# Substitutions in a minibinder against a Solirubrobacter DUF4259 protein

The target is a DUF4259 domain-containing protein from Solirubrobacter.

Target sequence: MGAWGEGVLENDAALDWLGELEEQPQIQTVTFALSDAAGTDDYLAASAGCEALVAAELVAYALGRPPSEPEERLATLADELAGLREHANLAVRAVAIVADADHSELTDLWTEDGPNADWDAVLADLRSRLG

Starting binder, 93 residues: SLSLVEQARAKLREMREALRELRRLKAAGASAAELEATPAYRRFRRAFRQGFRAARAIRDGEGGGSYAERERDYEELSRRLFELRAAQREVMQ

In silico complex, binder last:
């Protein structure tokens, strides 16, 4: 997976998924990404983790809780997709799985050499805006 | 060039070797924090990721084979990977 930073959109998987969603805006694409992550009982692939985080951001935007520097692409989609705010609990569960290095390849990779404050801050910020 | 099954089995061996070292250190008195700082702990985590990637690639058909064969291989490898991870978690208690 190509990534250039810890930010939710700073990787190829996130940008590819977001582009596909923009071409066919469907809430099912968002809820599938969330339910795929939240329903993982073993180990979530890194790309699925990236997708789940963008999907969770869209829910946070729809709740009126974007980050301090909002992304216009996410704001546009959150306004376009009806029903996103109904999935806040699902998004919380999905992000919890992504955040757990024992069940998430993405967090396992970002913490391979020990604690990663930048990654922790990305996850903590998103989680605070969902709940 | 190793098949995906052979790659996954190699990762299972790496996990077992790392687990033996973690058990030795635990028996010698290492705390959970000390174990987490060891190269053996990092090797175990890396091998688990690599083994599971190989197992998933098998399930997704990247190594060929019938659907039934791929599912059987995935389930066997996944079971072994998670058994070793459960054992590693017990060492850290």
């Amino acid at each position: 997976m190509g990534a250039w930073g810890e930010g939710v959109l700073e990787n190829d998987a996130a940008l590819d998924w977001l582009g596909e969603l923009e071409e066919q805006p469907q809430i099912q694409t968002v809820t599938f990404a969330l339910s795929d992550a939240a329903g993982t009982d073993d180990y979530l692939a890194a790309s699925a983790g990236c997708e789940a985080l963008v999907a969770a951001e869209l829910v946070a935007y729809a709740l009126g809780r974007p980050p301090s520097e909002p992304e216009e692409r996410l704001a546009t989609l959150a306004d376009e997709l009806a029903g996103l705010r109904e999935h806040a609990n699902l998004a919380v569960r999905a992000v919890a799985i992504v955040a757990d290095a024992d069940h998430s390849e993405l967090t396992d990779l970002w913490t391979e050499d020990g604690p990663n404050a930048d990654w922790d801050a990305v996850l903590a910020d998103l989680r605070s805006r969902l709940g | 060039s190793l098949s995906l099954v052979e790659q996954a089995r190699a990762k299972l061996r790496e996990m077992r070797e790392a687990l033996r070292e973690l058990r030795r250190l635990k028996a010698a008195g290492a705390s959970a924090a000390e174990l987490e700082a060891t190269p053996a702990y990092r090797r175990f985590r890396r091998a688990f990721r690599q083994g599971f990637r190989a197992a998933r690639a098998i399930r997704d058909g990247e190594g060929g084979g019938s659907y039934a064969e791929r599912e059987r291989d995935y389930e066997e490898l996944s079971r072994r990977l998670f058994e070793l991870r459960a054992a590693q978690r017990e060492v850290m208690q």

All structures and binding effects described here are computed predictions, and none has been measured.

## Design 1: R46->A

Binder R46, on helix 3, forms a salt bridge with target E112. With alanine there, predicted affinity stays about the same. A46 makes no lasting contact with the target, so this bridge seems to contribute little, perhaps because binder R49 also pairs with E112. The starting design remains the running best.

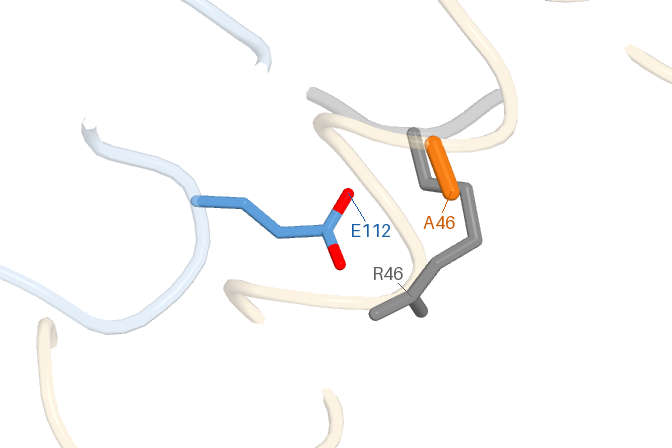
R46->A near target E112, with the old side chain in gray, the new one in orange and target residues in blue. Each close-up shows one of several predicted models, with close polar atoms joined by dashes; the discussion ignores those that don't recur across predictions.

## Design 2: R85->E

Binder R85, on helix 4, hydrogen-bonds to the backbone of target D102, a loop residue. It seems from the prediction that the R85->E variant binds less strongly than the running best. It has no reliable docked position, so new contacts can't be read off. Glutamate cannot donate that hydrogen bond and brings negative charge toward an acidic loop, either of which could explain the loss. R85 stays.

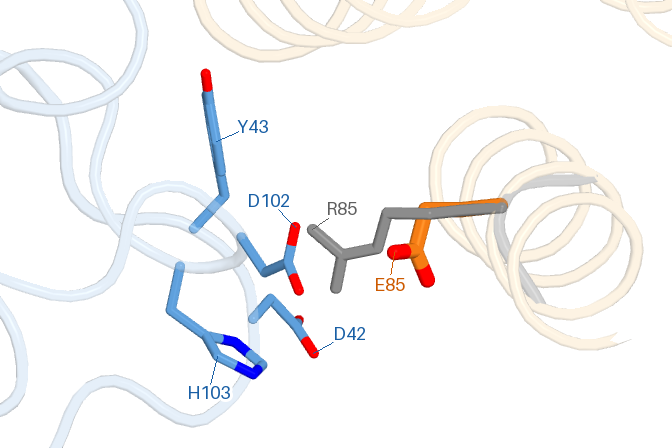
R85->E, laid onto the earlier design's pose, with target D42, Y43, D102 and H103.

## Design 3: R45->K + R53->M

Both binder arginines sit on helix 3. R45 forms a salt bridge with target D108 and a hydrogen bond to target T111, while R53 pairs with target E105. Together, the substitutions weaken predicted binding, and the placement of the binder becomes uncertain. Lysine keeps the charge but has less reach and fewer hydrogen-bond donors, and methionine cannot form a salt bridge at all. Either could be responsible, and neither is kept.

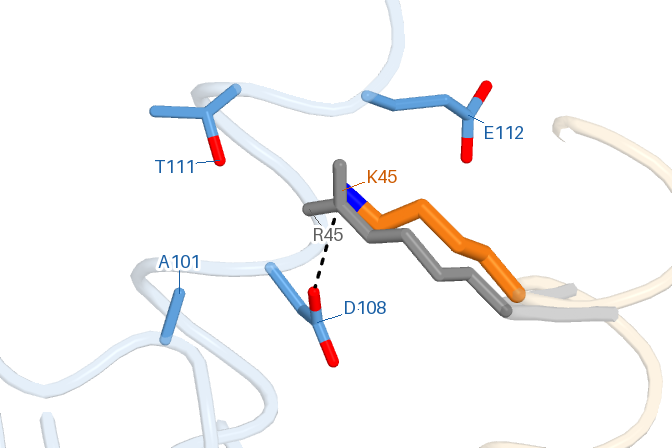
R45->K with target A101, D108, T111 and E112.

## Design 4: F52->W

Binder F52, on helix 3, rests against target Y43. The computed call for F52->W is better. W52 keeps the Y43 contact and also reaches target A45, while binder R56 stops packing there. The larger indole probably covers this small nonpolar patch of the target loop more fully than a phenyl ring does. This design becomes the running best.

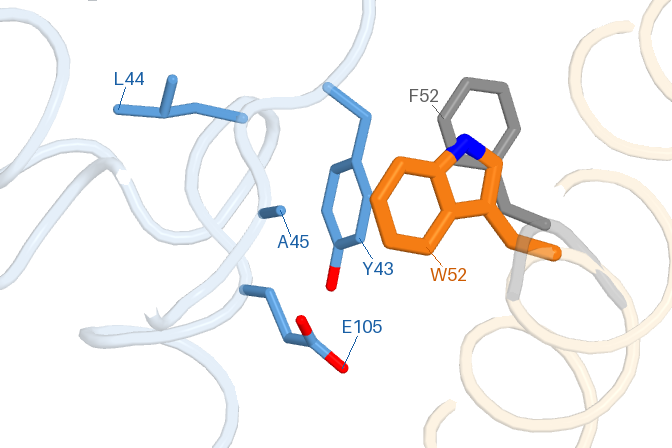
F52->W with target Y43, L44, A45 and E105.

## Design 5: F48->V + R85->K

Binder F48 lies one helical turn from W52 and also leans on target Y43. Binder R85 supplies the hydrogen bond to the target's D102 backbone. According to the prediction, this variant binds far worse than the running best, and no trustworthy complex emerges. Valine is probably too short to replace the ring, and lysine may not reproduce arginine's bonding geometry. Their shares of the loss can't be separated, and both are dropped.

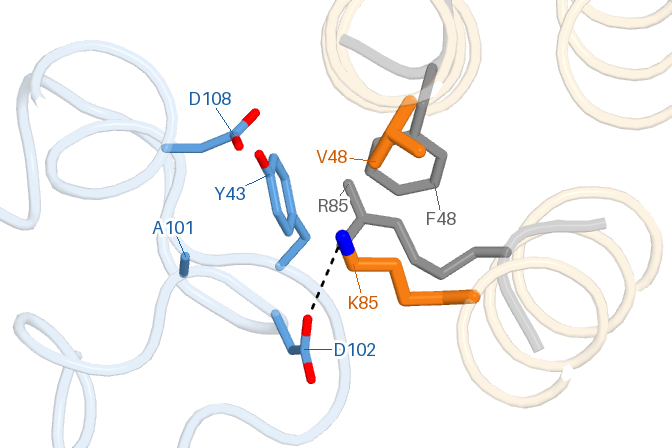
R85->K and F48->V with target Y43, A101, D102 and D108.

## Design 6: R53->A

This substitution changes only binder R53, the salt-bridge partner of target E105. With R53->A in place, the binder is predicted to underperform the running best, and it no longer docks convincingly. Alanine has neither the charge nor the length to engage E105, which suggests that this bridge matters more than the one from binder R46. R53 is retained.

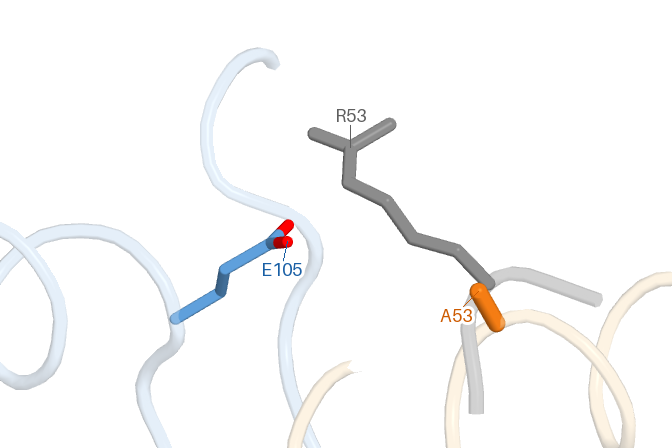
R53->A beside target E105.

## Design 7: Q88->K

Binder Q88, on helix 4, has no consistent contact with the target. With Q88->K, predicted affinity improves.

K88 forms a salt bridge with target D102, and binder R85 gains a hydrogen bond to the backbone of target D42. Meanwhile, binder R45 loses its bond to the backbone of target T111, and binder F82 loses a contact with target Y43. Placing a positive charge within reach of the aspartate likely outweighs those losses. K88 joins W52 in the running best.

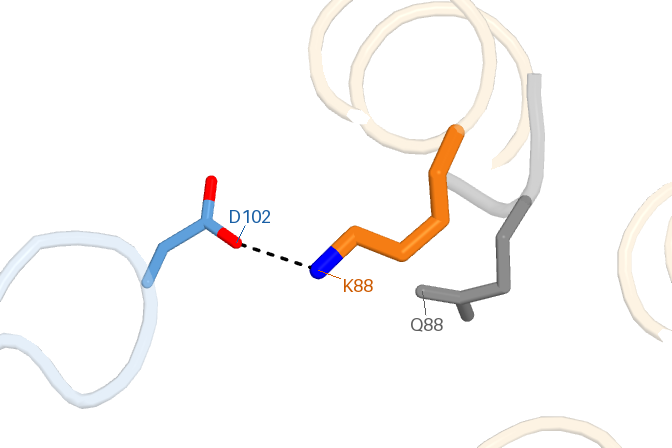
Q88->K beside target D102.

## Design 8: R46->E + R85->D

Binder R46 pairs with target E112. Binder R85 now hydrogen-bonds to the backbones of target D42 and D102 and also lies against D102. The double variant appears to bind far less strongly than the running best, with no dependable binding mode in the model.

Both substitutions turn a positive charge negative next to target carboxylates, so repulsion is a likely cause, along with the loss of R85's hydrogen bonds. Alanine was tolerated at 46, but that doesn't show that glutamate is. Neither substitution is carried forward.

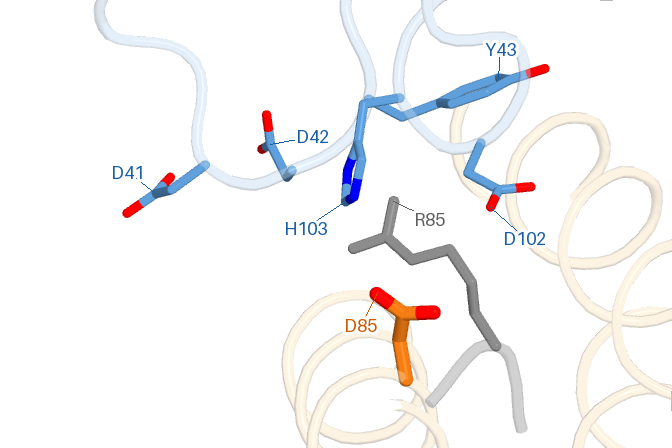
R85->D with target D41, D42, Y43, D102 and H103.

## Design 9: R80->I

Binder R80 is on helix 4 and does not stably touch the target. R80->I weakens predicted binding.

I80 doesn't engage the target either. Elsewhere, binder W52 shifts from target A45 to D42, binder R49 picks up target Y43, and binder R45 regains its bond to the target's T111 backbone. These changes don't clearly explain the result, though losing a positive charge against an acidic target may contribute. The running best keeps R80.

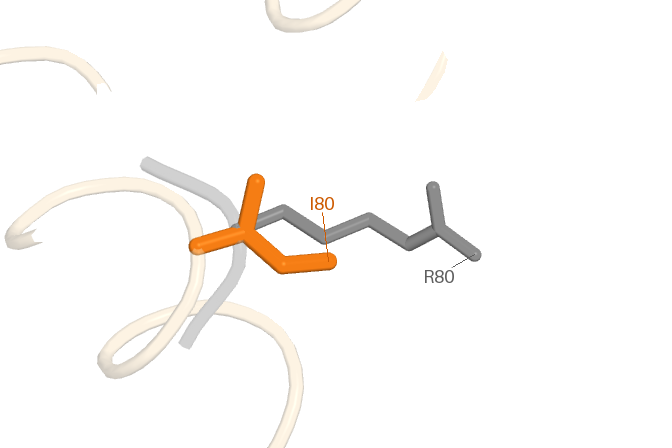
R80->I, with no target residue close enough to be drawn.

## Design 10: F48->G

Here binder F48, which packs against target Y43, is substituted alone. The predicted call for F48->G is far worse, and the model cannot settle on a bound arrangement. Glycine removes the whole ring and also tends to destabilize helices, so both the Y43 contact and helix 3 itself may suffer. This fits the result with valine in design 5, although that design also changed R85. F48 stays.

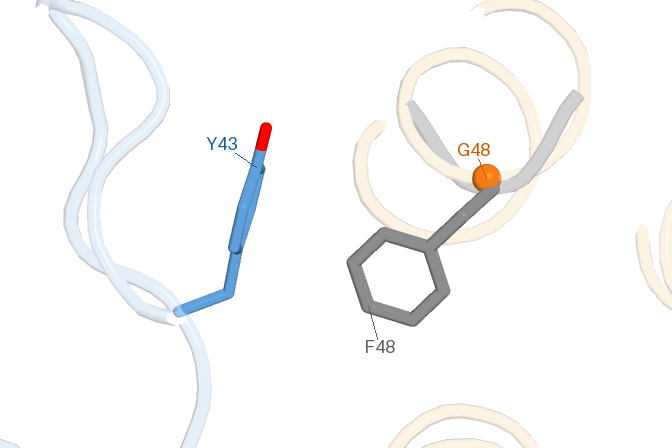
F48->G beside target Y43.

## Design 11: R42->Y + R85->Y

Binder R42, on helix 3, only grazes target E112, whereas binder R85 links the backbones of target D42 and D102. According to the prediction, the variant binds far worse than the running best. Its position on the target is unresolved. A rigid, neutral tyrosine seems a poor stand-in for R85's flexible chain and guanidinium group, but a cost from Y42 can't be excluded. Both arginines are retained.

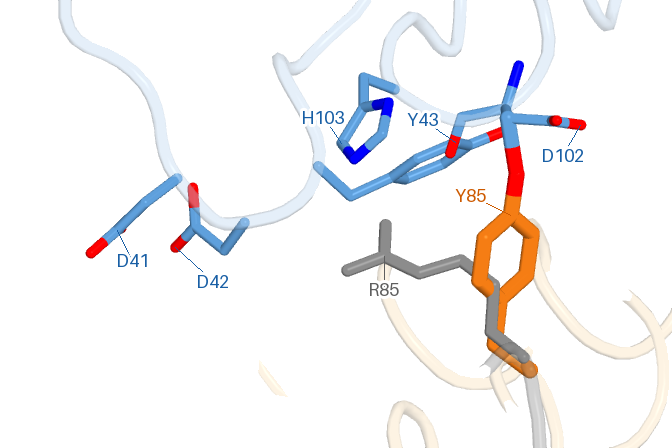
R85->Y with target D41, D42, Y43, D102 and H103.

## Design 12: R85->S

This time binder R85, with its bonds to the target's D42 and D102 backbones, is exchanged alone for a small polar residue. With R85->S in place, the binder underperforms the running best in the prediction.

S85 just brushes target D102. Other binder residues gather around target D42: R59 forms a salt bridge, Y74 makes a hydrogen bond, and W52 moves over from target A45. These contacts apparently don't compensate. Since a neutral residue also does worse, repulsion is unlikely to be the whole story for the acidic variants, and arginine's own bonding probably matters. R85 stays.

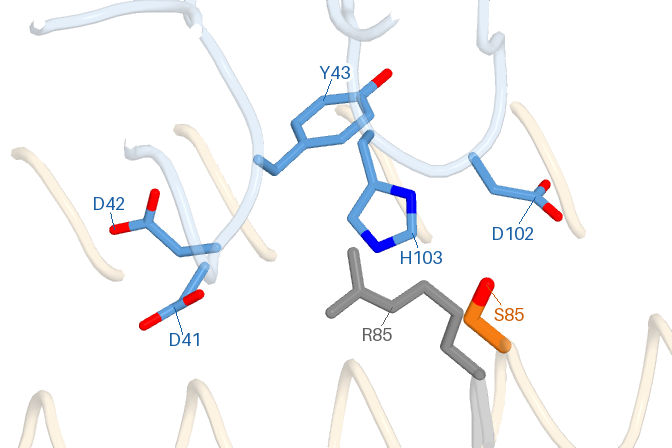
R85->S with target D41, D42, Y43, D102 and H103.

## Design 13: R53->K

Binder R53, which pairs with target E105, is swapped for the other strongly basic residue. Predicted affinity worsens. K53 still forms the salt bridge, so the contacts alone don't account for the drop. Arginine's longer reach and ability to engage both carboxylate oxygens may make the better bridge, which would also fit the results with alanine and methionine. R53 is kept.

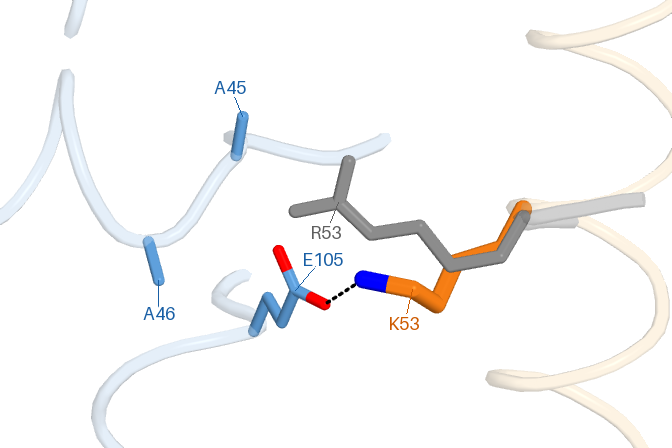
R53->K with target A45, A46 and E105.

## Design 14: K88->N

Binder K88 forms a salt bridge with target D102. The K88->N variant seems, by prediction, to bind less strongly than the running best. The shorter, neutral N88 has no persistent target contact, and binder F82's return to target Y43 doesn't make up for it. Neither glutamine nor asparagine matches lysine here, which supports the salt bridge as the source of the gain in design 7. K88 stays.

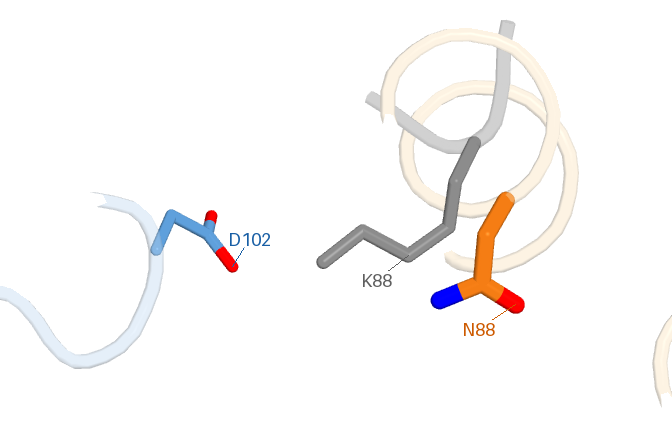
K88->N beside target D102.

## Design 15: R89->I

Binder R89, on helix 4, both packs against target D102 and forms a salt bridge with it. R89->I improves predicted binding.

I89 keeps the packing and gives up the bridge. With binder K88 already paired to D102 and R85 close by, another positive charge may be redundant, and a compact side chain may fit with less loss of flexibility. That reasoning is tentative, since no new contact appears. I89 is added to the running best.

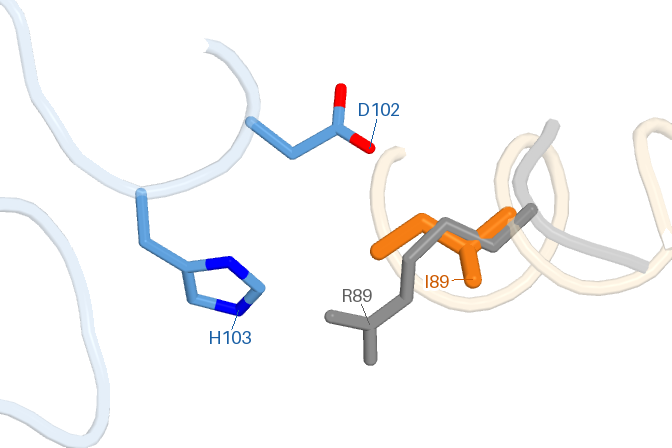
R89->I with target D102 and H103.

## Design 16: E36->S + S78->T

Binder E36 is on helix 2 and binder S78 is on helix 4, and neither holds a contact with the target. The computed call for the pair is better. S36 and T78 make no stable target contacts either, so the interface offers no explanation. Removing a negative charge might help against an acidic target, but neither substitution is tested alone. Both are carried forward.

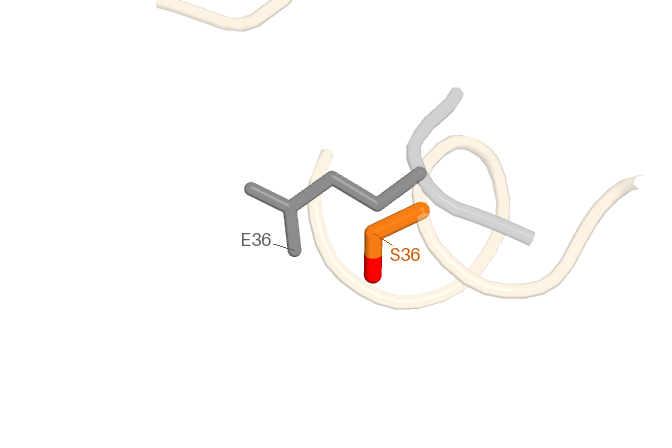
E36->S, with no target residue near enough to be drawn.

## The overall best design

Design 16 is the overall best, carrying E36->S + F52->W + S78->T + Q88->K + R89->I. It is predicted to bind far better than the starting design, and its interface is modelled with confidence.

Final sequence: SLSLVEQARAKLREMREALRELRRLKAAGASAAELSATPAYRRFRRAFRQGWRAARAIRDGEGGGSYAERERDYEELTRRLFELRAAKIEVMQ

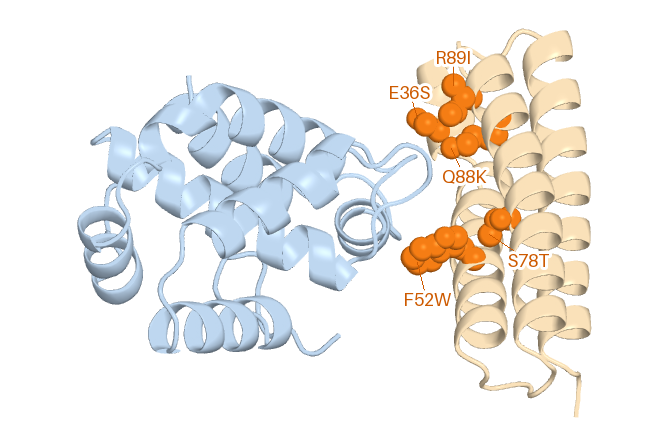
The whole final complex, with the target in pale blue, the binder in pale orange and side chains that differ from the start as orange spheres.

## What this target wants from a binder

The predictions favor aromatic cover for the target's Y43 loop. Binder F48 packs against Y43, tryptophan at 52 extends that cover to target A45, and binder F82 rests on neighboring target D42.

Along the target's acidic stretch from E105 to E112, they favor arginines on binder helix 3. R53 pairs with E105 and does better than lysine or alanine. R45 engages D108 and T111, and R49 bridges D108 and E112 while packing on E105 and L109, though neither arginine is tested alone. Binder R46 can become alanine with little predicted change.

Around target D102, the favored arrangement on binder helix 4 is arginine at 85 to bond with the target's D42 and D102 backbones, lysine at 88 for the salt bridge, and isoleucine at 89 for packing.

The predictions argue against stripping the ring from binder F48, replacing R53 or R85, neutralizing K88, and pointing acidic residues at the target's carboxylates. They also caution against judging by contacts alone: the salt bridges from binder 46 and 89 are dispensable in these models, while isoleucine at 80 lowers predicted binding from a position with no steady hold on the target.